Shaping a minibinder for a bS18 alanine acetyltransferase

A phenylalanine on a beta strand marks this site, with aliphatic side chains nearby and charged ones around them. The target is the [ribosomal protein bS18]-alanine N-acetyltransferase from Cellvibrionales, or possibly one domain of it, and the binder has 64 residues. All structures and outcomes here are computed, and none has been checked by experiment.

Target sequence: MNLDHVSIRPMSLIDINEVSYIEKIATPYPWRKEQFTDSHKKHTCLIMAIGSSIIGYVIYNTVVDDAEVINIAIHPEYQHNGYGRYLLEYLISILPKSTKRFFLEVRVTNTNAIYLYEDIGFVAICERKNYYCSASKTEDAILMALEL

Starting binder: MRAPSPEEVVAFVREARARGMRGETRPERVLEEQAEAYERGEPLSERAGRNLRILIESVARYLR

This is the structural model for those sequences.
């Protein structure tokens, strides 16, 4: 992983087309573009880029003294190179100091992401049945939490 | 620490709702989902259980 030209910045509305493209190739349960537009209004949205190219993003929220990932993805060509860990650790580093717990969901079959989250210190809480849906299939999620 | 029983989860959710819980946070929504599934007679997942107390603790803090 080469960090020399990696930047993390707020997502803008002009980023959403590129972000939506990455979403479609990064997950079998992609958001619609409108979900990114809606989250841009309601949540905090960050992109990670190398130069002018977006390579990942995270959308998150804070409620009371907890934080939660709403959506996170790394461009497939950049996966398994430490960028997912980098983005998530960056997010953790900028959370309010009062934050006590950090939640996320992950597909039960996404073993690489589960290993990453466990290595960071997340623990599994429960399964959420049929949390992820497409037109033809569903998948359970694991809810995970990190104590801060 | 041991996992809460389904009955403990249902009782906690009922009391929390009486104290103002509105399902506005992820811990609140997930605990309601688990309680409702139990009330419908659905089995909890194999991973449900011991770490559900983390959600209970979060909601207890919210309600203060």
């Amino acid at each position: 992983m080469n960090l020399d030209h990696v930047s993390i910045r707020p997502m803008s509305l002009i980023d959403i087309n590129e972000v939506s493209y990455i979403e479609k190739i990064a997950t079998p349960y992609p958001w619609r573009k409108e979900q990114f537009t809606d989250s841009h209004k309601k949540h905090t949205c960050l992109i990670m880029a190398i130069g002018s190219s977006i390579i990942g993003y995270v959308i998150y929220n804070t409620v009371v003294d907890d934080a939660e990932v709403i959506n996170i993805a790394i461009h497939p060509e950049y996966q398994h190179n430490g960028y997912g860990r980098y983005l998530l650790e960056y997010l953790i580093s900028i959370l309010p100091k009062s934050t006590k717990r950090f939640f996320l969901e992950v597909r039960v079959t996404n073993t690489n992401a589960i290993y990453l989250y466990e290595d960071i210190g997340f623990v599994a809480i429960c399964e959420r049945k049929n949390y992820y849906c497409s037109a033809s299939k569903t998948e359970d999620a694991i809810l995970m939490a990190l104590e801060l | 620490m041991r996992a809460p029983s389904p009955e403990e989860v249902v009782a906690f959710v009922r009391e929390a709702r009486a104290r103002g819980m509105r399902g506005e946070t992820r811990p609140e929504r997930v605990l309601e989902e688990q309680a409702e599934a139990y009330e419908r007679g659905e089995p909890l997942s194999e991973r449900a259980g011991r770490n559900l107390r983390i959600l209970i603790e979060s909601v207890a803090r919210y309600l203060r």

The binder meets the target through its second and third helices and neighbouring loops, with its Pro27 and Leu55 resting on that phenylalanine, target Phe103. Each step makes one or more substitutions in the running best, initially the starting binder.

What does L52K+E57L+Y62E do in the third helix? Binder Leu52 touches target Cys126, Glu57 forms a salt bridge with target Arg101, and Tyr62 lies against target Val64 while hydrogen-bonding to Asp66. The modelled interface deteriorates sharply. No reliable placement emerges, perhaps partly because the new glutamate faces an aspartate, though the three effects cannot be separated.

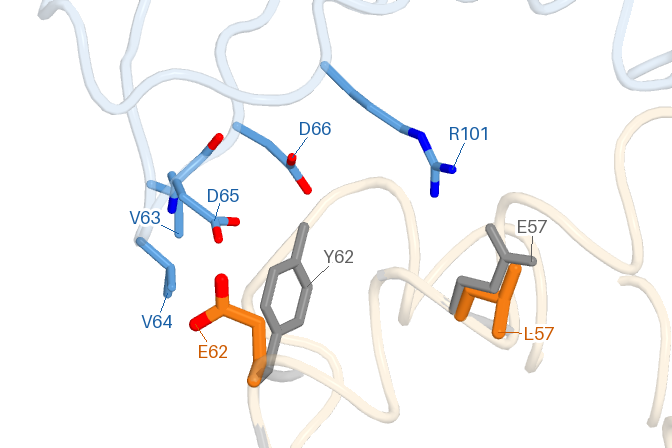
Y62E and E57L are overlaid on the earlier pose near target Val64, Asp66 and Arg101, with old side chains gray, new ones orange and target residues blue. Each close-up shows one of several predicted models, with close polar atoms joined by dashes; the text goes by what most predictions agree on, which may be fewer bonds.

How does R26M+R47L+I54V fare? Arg26, in the second helix, pairs with target Glu68 and Glu105, loop residue Arg47 pairs with target Glu127, and Ile54, in the third helix, touches target Arg101 and Ile125. The modelled interface improves, and this becomes the running best. Met26 lies against target Glu68, Phe103, Leu104, Glu105 and Leu143, and its backbone hydrogen-bonds to Glu68. Leu47 covers target Ala124, Ile125 and Cys126, while Val54 stays on target Arg101. Added nonpolar packing may outweigh the lost salt bridges, but no single substitution can take the credit.

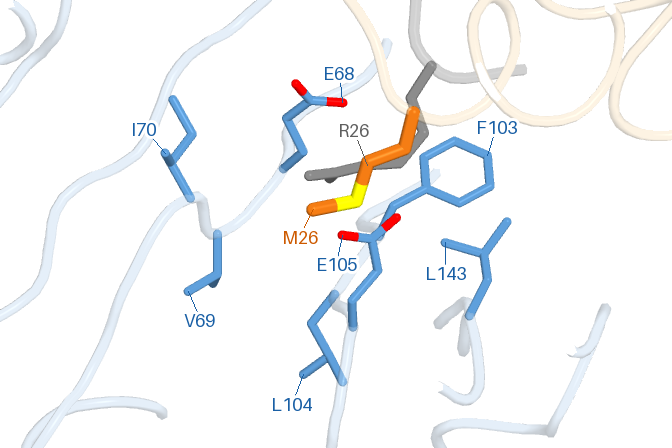
R26M is shown with target Glu68, Phe103, Leu104, Glu105 and Leu143.

What follows from M26V+L47Y+V54E? It replaces the same three binder residues, now resting on target Phe103, Ile125 and Arg101 respectively. A large deterioration of the modelled interface results. The binder shifts: Val26 misses target Leu104 and Glu105, Tyr47 misses target Ile125, and Glu54 finds no lasting partner. Packing lost in several places probably contributes.

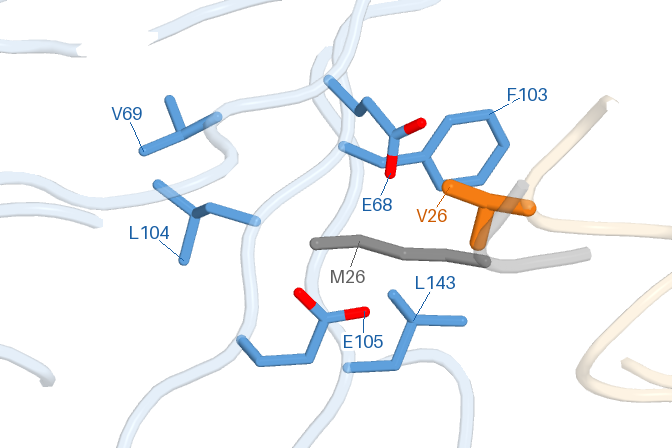
M26V appears among target Glu68, Phe103, Glu105 and Leu143.

What happens with L55I? Leu55, in the third helix, sits against target Phe103, Ile125 and Leu143. The modelled interface deteriorates greatly, leaving the binder's position uncertain. Isoleucine is the same size but branches nearer the backbone, so shape seems to matter here as well as hydrophobicity.

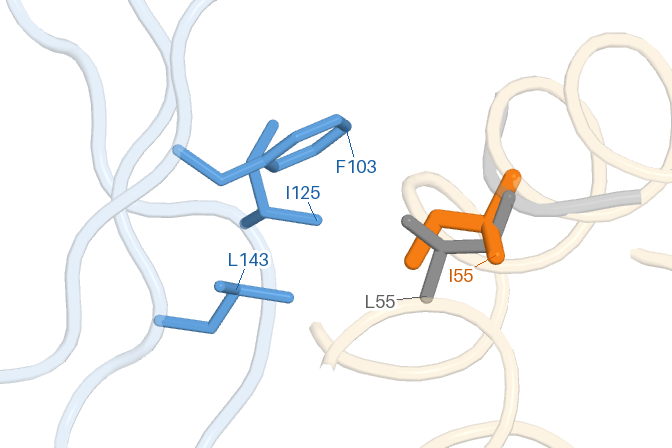
L55I is overlaid on the earlier pose beside target Phe103, Ile125 and Leu143.

What is the effect of S45L? Ser45 occupies a binder loop and has no consistent contact with the target. The modelled interface deteriorates. Leu45 reaches target Glu127 and Lys129, but binder Val30 leaves target Cys126 and binder Leu55 leaves target Ile125. The gain at the edge may come at the expense of more central packing.

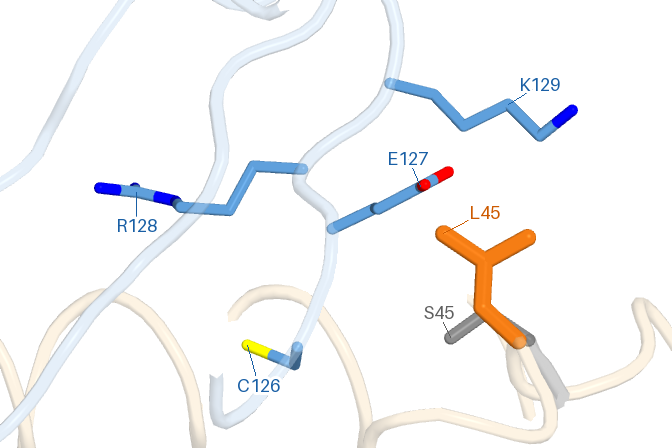
S45L is drawn with target Cys126, Glu127, Arg128 and Lys129.

How does the design respond to R61I? Arg61, late in the third helix, makes salt bridges with target Asp65 and Asp66. Deterioration of the modelled interface is severe, and no dependable arrangement is found. Isoleucine cannot pair with either carboxylate, which is the likely cause.

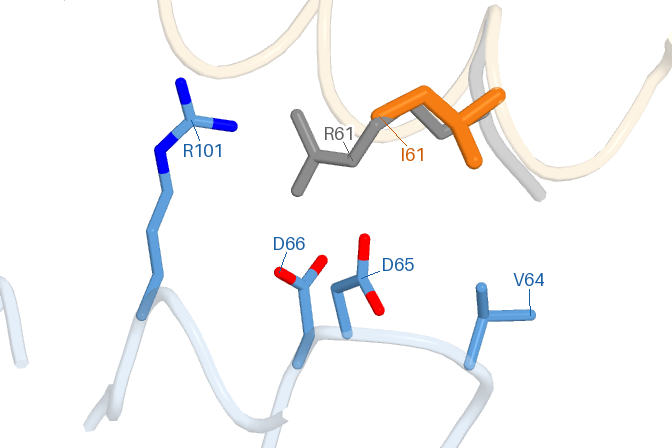
R61I is shown near target Asp65, Asp66 and Arg101.

What comes of M26P+N51S+S58R? Met26 hydrogen-bonds through its backbone to target Glu68, while in the third helix Asn51 bonds to the backbone of target Ile125 and Ser58 to target Asp66. The modelled interface deteriorates steeply. The binder cannot be placed with confidence, and since all three hydrogen bonds are at risk, the cause stays open.

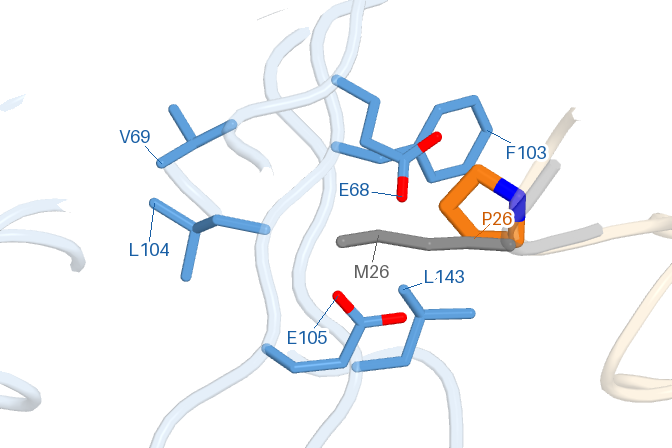
M26P appears with target Glu68, Phe103 and Leu143.

What does Y62R change? Tyr62, near the binder's end, covers target Val63, Val64 and Asp66 and hydrogen-bonds to that aspartate. The modelled interface deteriorates by a wide margin. Arg62 forms a salt bridge with target Asp66 but leaves both valines, suggesting that a charge pair cannot replace the ring's packing.

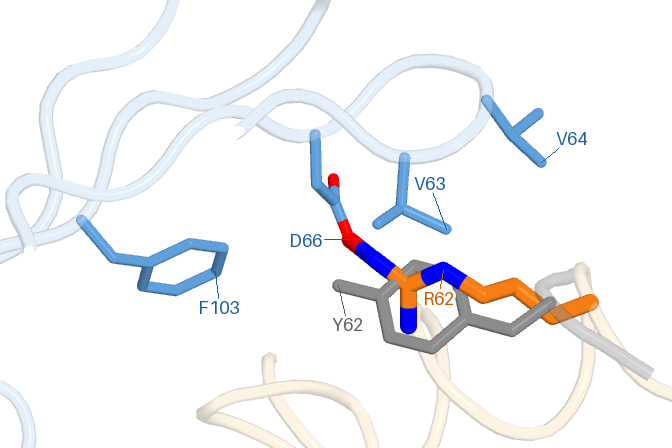
Y62R is drawn beside target Val63, Val64 and Asp66.

Where does E33R+L47I+Y62N lead? Glu33, in the second helix, pairs with target Arg128, Leu47 lies along target Ala124 to Cys126, and Tyr62 meets the target's two valines and Asp66. This step brings a large deterioration of the modelled interface, with no trustworthy pose. Repulsion between arginines and loss of the ring are both plausible contributors.

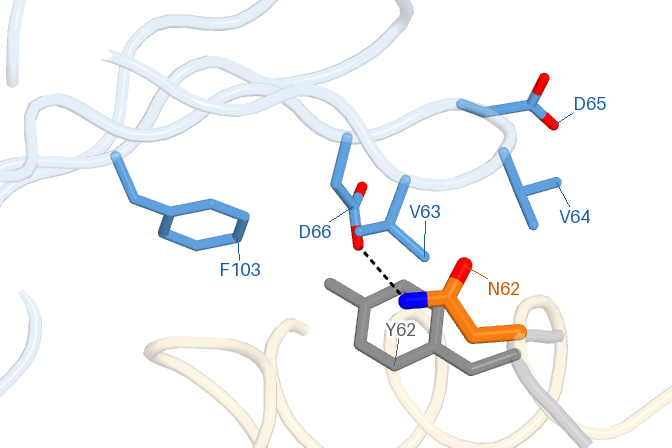
Y62N is shown with target Val63, Val64, Asp65 and Asp66.

What does M26P do alone? Met26 reaches from target Glu68 across to Leu104 and Glu105. The modelled interface deteriorates heavily. Pro26 still touches target Glu68, Phe103 and Leu143, but loses Leu104, Glu105 and the backbone hydrogen bond, which proline has no amide hydrogen to donate. The valine variant loses the same contacts, so reach probably matters too.

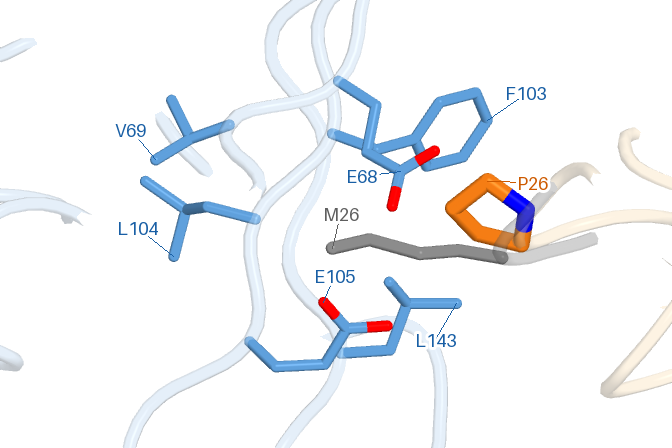
M26P is seen among target Glu68, Phe103, Leu104 and Glu105.

How does Y62F turn out? It removes the hydroxyl from Tyr62, the binder residue that spans target Val63, Val64 and Asp66. The modelled interface deteriorates greatly. Phe62 keeps only target Val64, which suggests that the hydrogen bond to Asp66 also holds the ring in position.

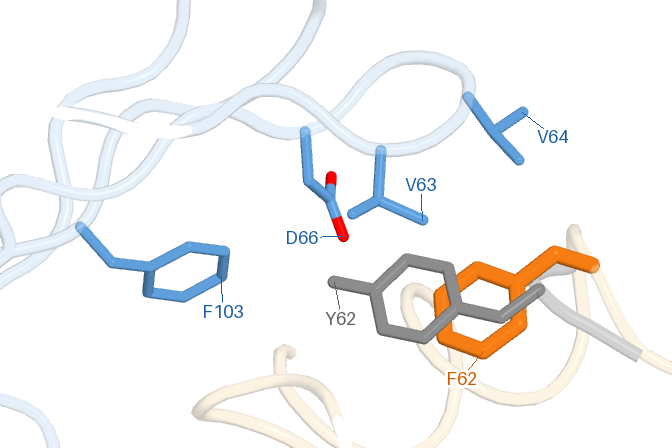
Y62F appears next to target Val63, Val64 and Asp66.

What about R61Y? Binder Arg61 offers its positive charge to target Asp65 and Asp66, though it also lies near target Arg101. The modelled interface deteriorates sharply, and the placement becomes unreliable. Tyrosine, like isoleucine, is neutral, so the salt bridges appear to be worth more than relief from the nearby like charge.

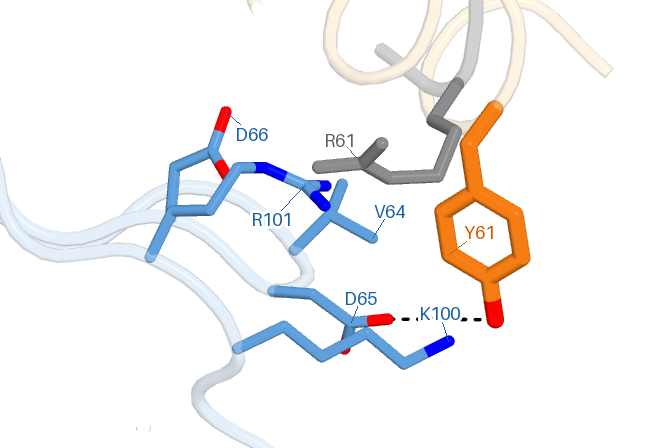
R61Y is drawn with target Asp65, Asp66, Lys100 and Arg101.

What results from T25S+P27F+N51S? Loop residue Thr25 touches target Val63, Pro27 in the second helix rests on target Phe103, and Asn51 bonds to the backbone of target Ile125. The modelled interface suffers a major deterioration, with no convincing pose. The new ring may crowd target Phe103, or serine may fall short of the strand, but neither is tested alone.

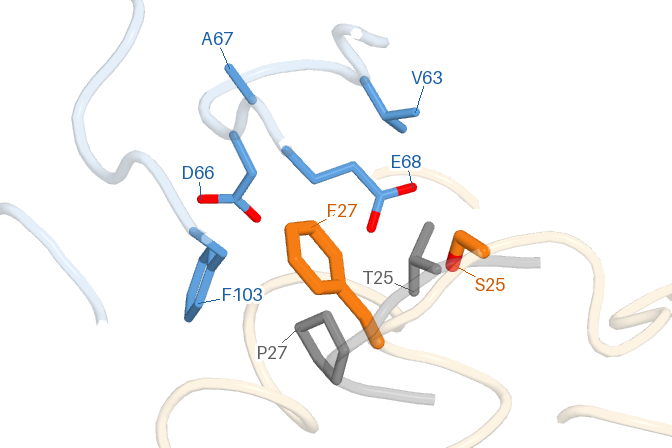
P27F and T25S are shown near target Val63, Glu68 and Phe103.

How does T25Y+R29N+Y62W compare? Thr25 and Tyr62 share target Val63, Tyr62 also bonds to target Asp66, and Arg29 in the second helix sits near the like charge of target Arg128. The modelled interface deteriorates severely. No firm placement remains to inspect, though two enlarged side chains might compete for room around target Val63.

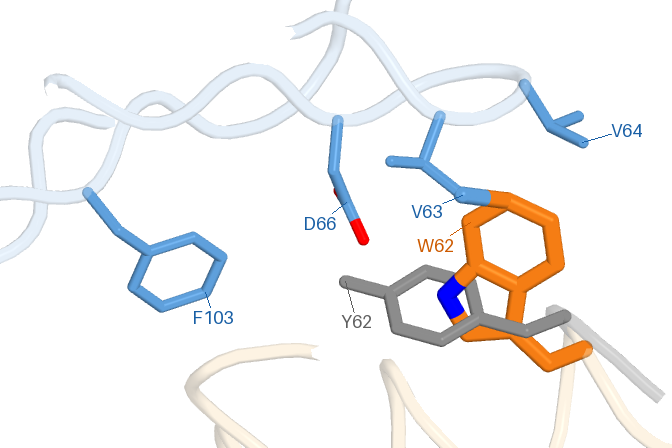
Y62W appears with target Val63, Val64, Asp66 and Phe103.

What does T25V+V54A+Y62I bring? Thr25 contacts target Val63, Val54 leans on target Arg101, and Tyr62 hydrogen-bonds to target Asp66. The deterioration of the modelled interface is large, and the pose is in doubt. Losing the tyrosine could be enough, judging by its single substitutions, but the other two may add to the cost.

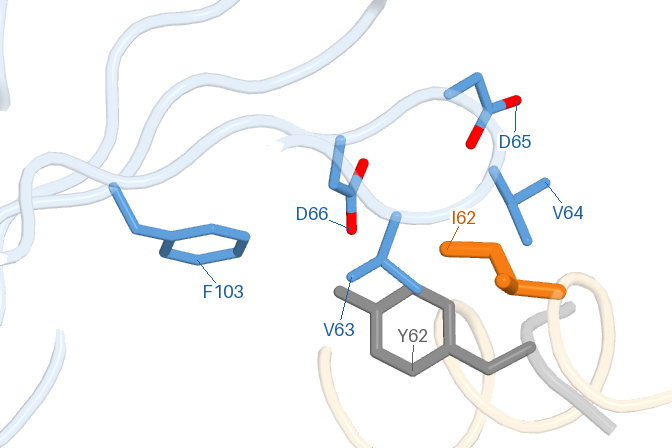
Y62I is overlaid on the earlier pose near target Val63, Val64 and Asp66.

What happens when E24K reverses a loop charge? Binder Glu24 only grazes target Glu68. The modelled interface deteriorates. Lys24 makes equally faint contact, so the contacts do not explain the result.

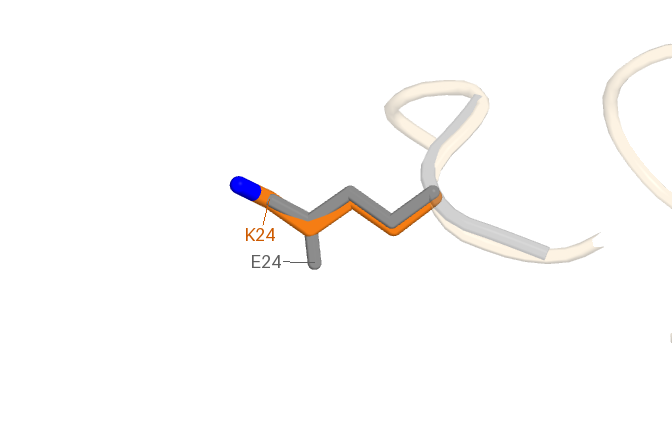
E24K is shown with no target residue close enough to draw.

How does N51L play out? Binder Asn51 rests on target Ile125 and hydrogen-bonds to its backbone. The modelled interface deteriorates steeply, and the binder has no assured position. Leucine is similar in size but its side chain cannot hydrogen-bond, so the target strand probably needs a polar partner here.

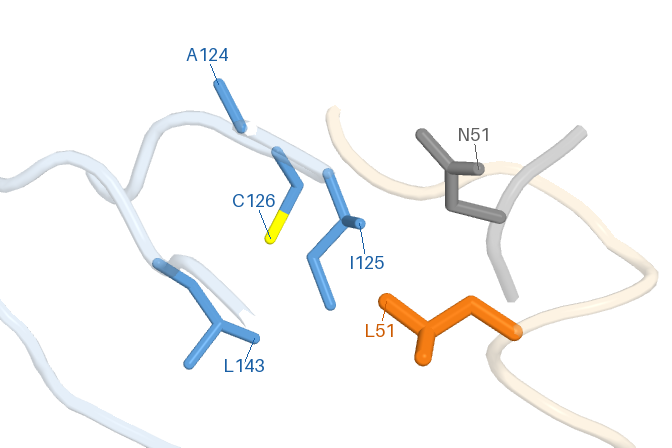
N51L is drawn beside target Ala124, Ile125 and Cys126.

What is the effect of V30A? Val30, in the second helix, presses on target Cys126 and Arg128. The modelled interface improves, making this the running best. Ala30 only brushes the target, while binder Glu33 now packs against target Arg128 and binder Val54 gains a backbone hydrogen bond to target Arg101. Binder Asn51 moves its hydrogen bond from target Ile125 to Ala124. The smaller side chain may let its neighbours settle closer.

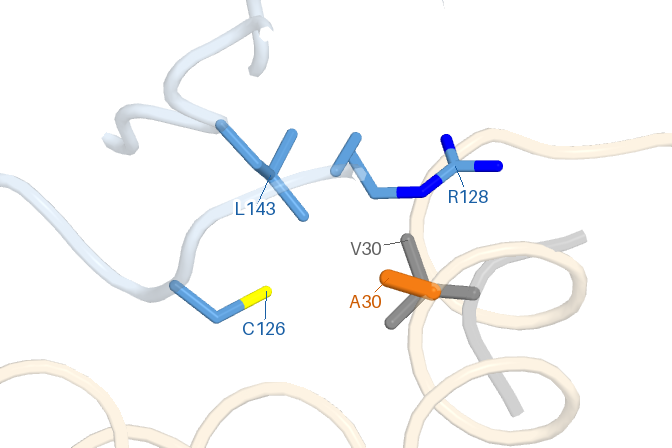
V30A appears with target Cys126, Arg128 and Leu143.

What does R29K+N51Q+L55R do? Arg29 is near target Arg128, Asn51 bonds to the backbone of target Ala124, and Leu55 sits on target Phe103, Ile125 and Leu143. The modelled interface deteriorates greatly, without a credible pose. Placing a charge on the nonpolar patch is a likely cause, though this step does not isolate it.

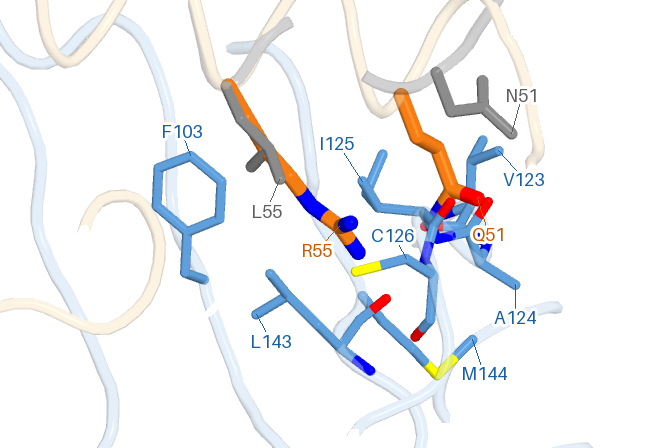
L55R and N51Q are overlaid on the earlier pose near target Phe103, Ala124, Ile125 and Leu143.

The best design overall carries R26M+V30A+R47L+I54V. Its modelled interface is confidently predicted and greatly improved over the start.

Final binder: MRAPSPEEVVAFVREARARGMRGETMPERALEEQAEAYERGEPLSELAGRNLRVLIESVARYLR

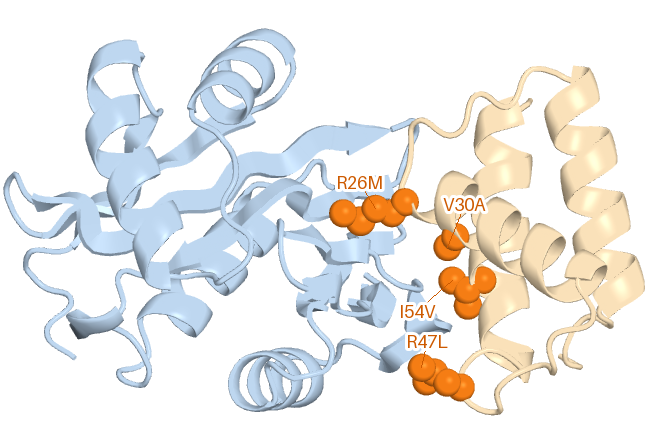
The whole final complex shows the target in pale blue and the binder in pale orange, with side chains that differ from the start as orange spheres.

Against this target, the predictions favor well-fitted nonpolar packing on Phe103, Ile125 and Leu143. On the binder, that means a long, flexible methionine at 26 and leucine at 55, where even isoleucine fares poorly. Leucine at 47 and valine at 54 belong to the favored design, although their benefit is seen only together with Met26. At 30, alanine is preferred to valine.

Around that centre, the predictions favor specific polar partners: binder Asn51 for the target backbone at Ala124 or Ile125, binder Arg61 for target Asp65 and Asp66, and binder Tyr62 for both packing on the target's valines and hydrogen-bonding to Asp66. Binder Glu33 and Glu57 keep salt bridges to target Arg128 and Arg101, though neither is varied alone. The predictions argue against proline at 26, a nonpolar side chain at 51, loss of charge at 61, and loss of either ring or hydroxyl at 62. They also disfavor lysine at 24 and leucine at 45, even though that leucine adds contacts of its own.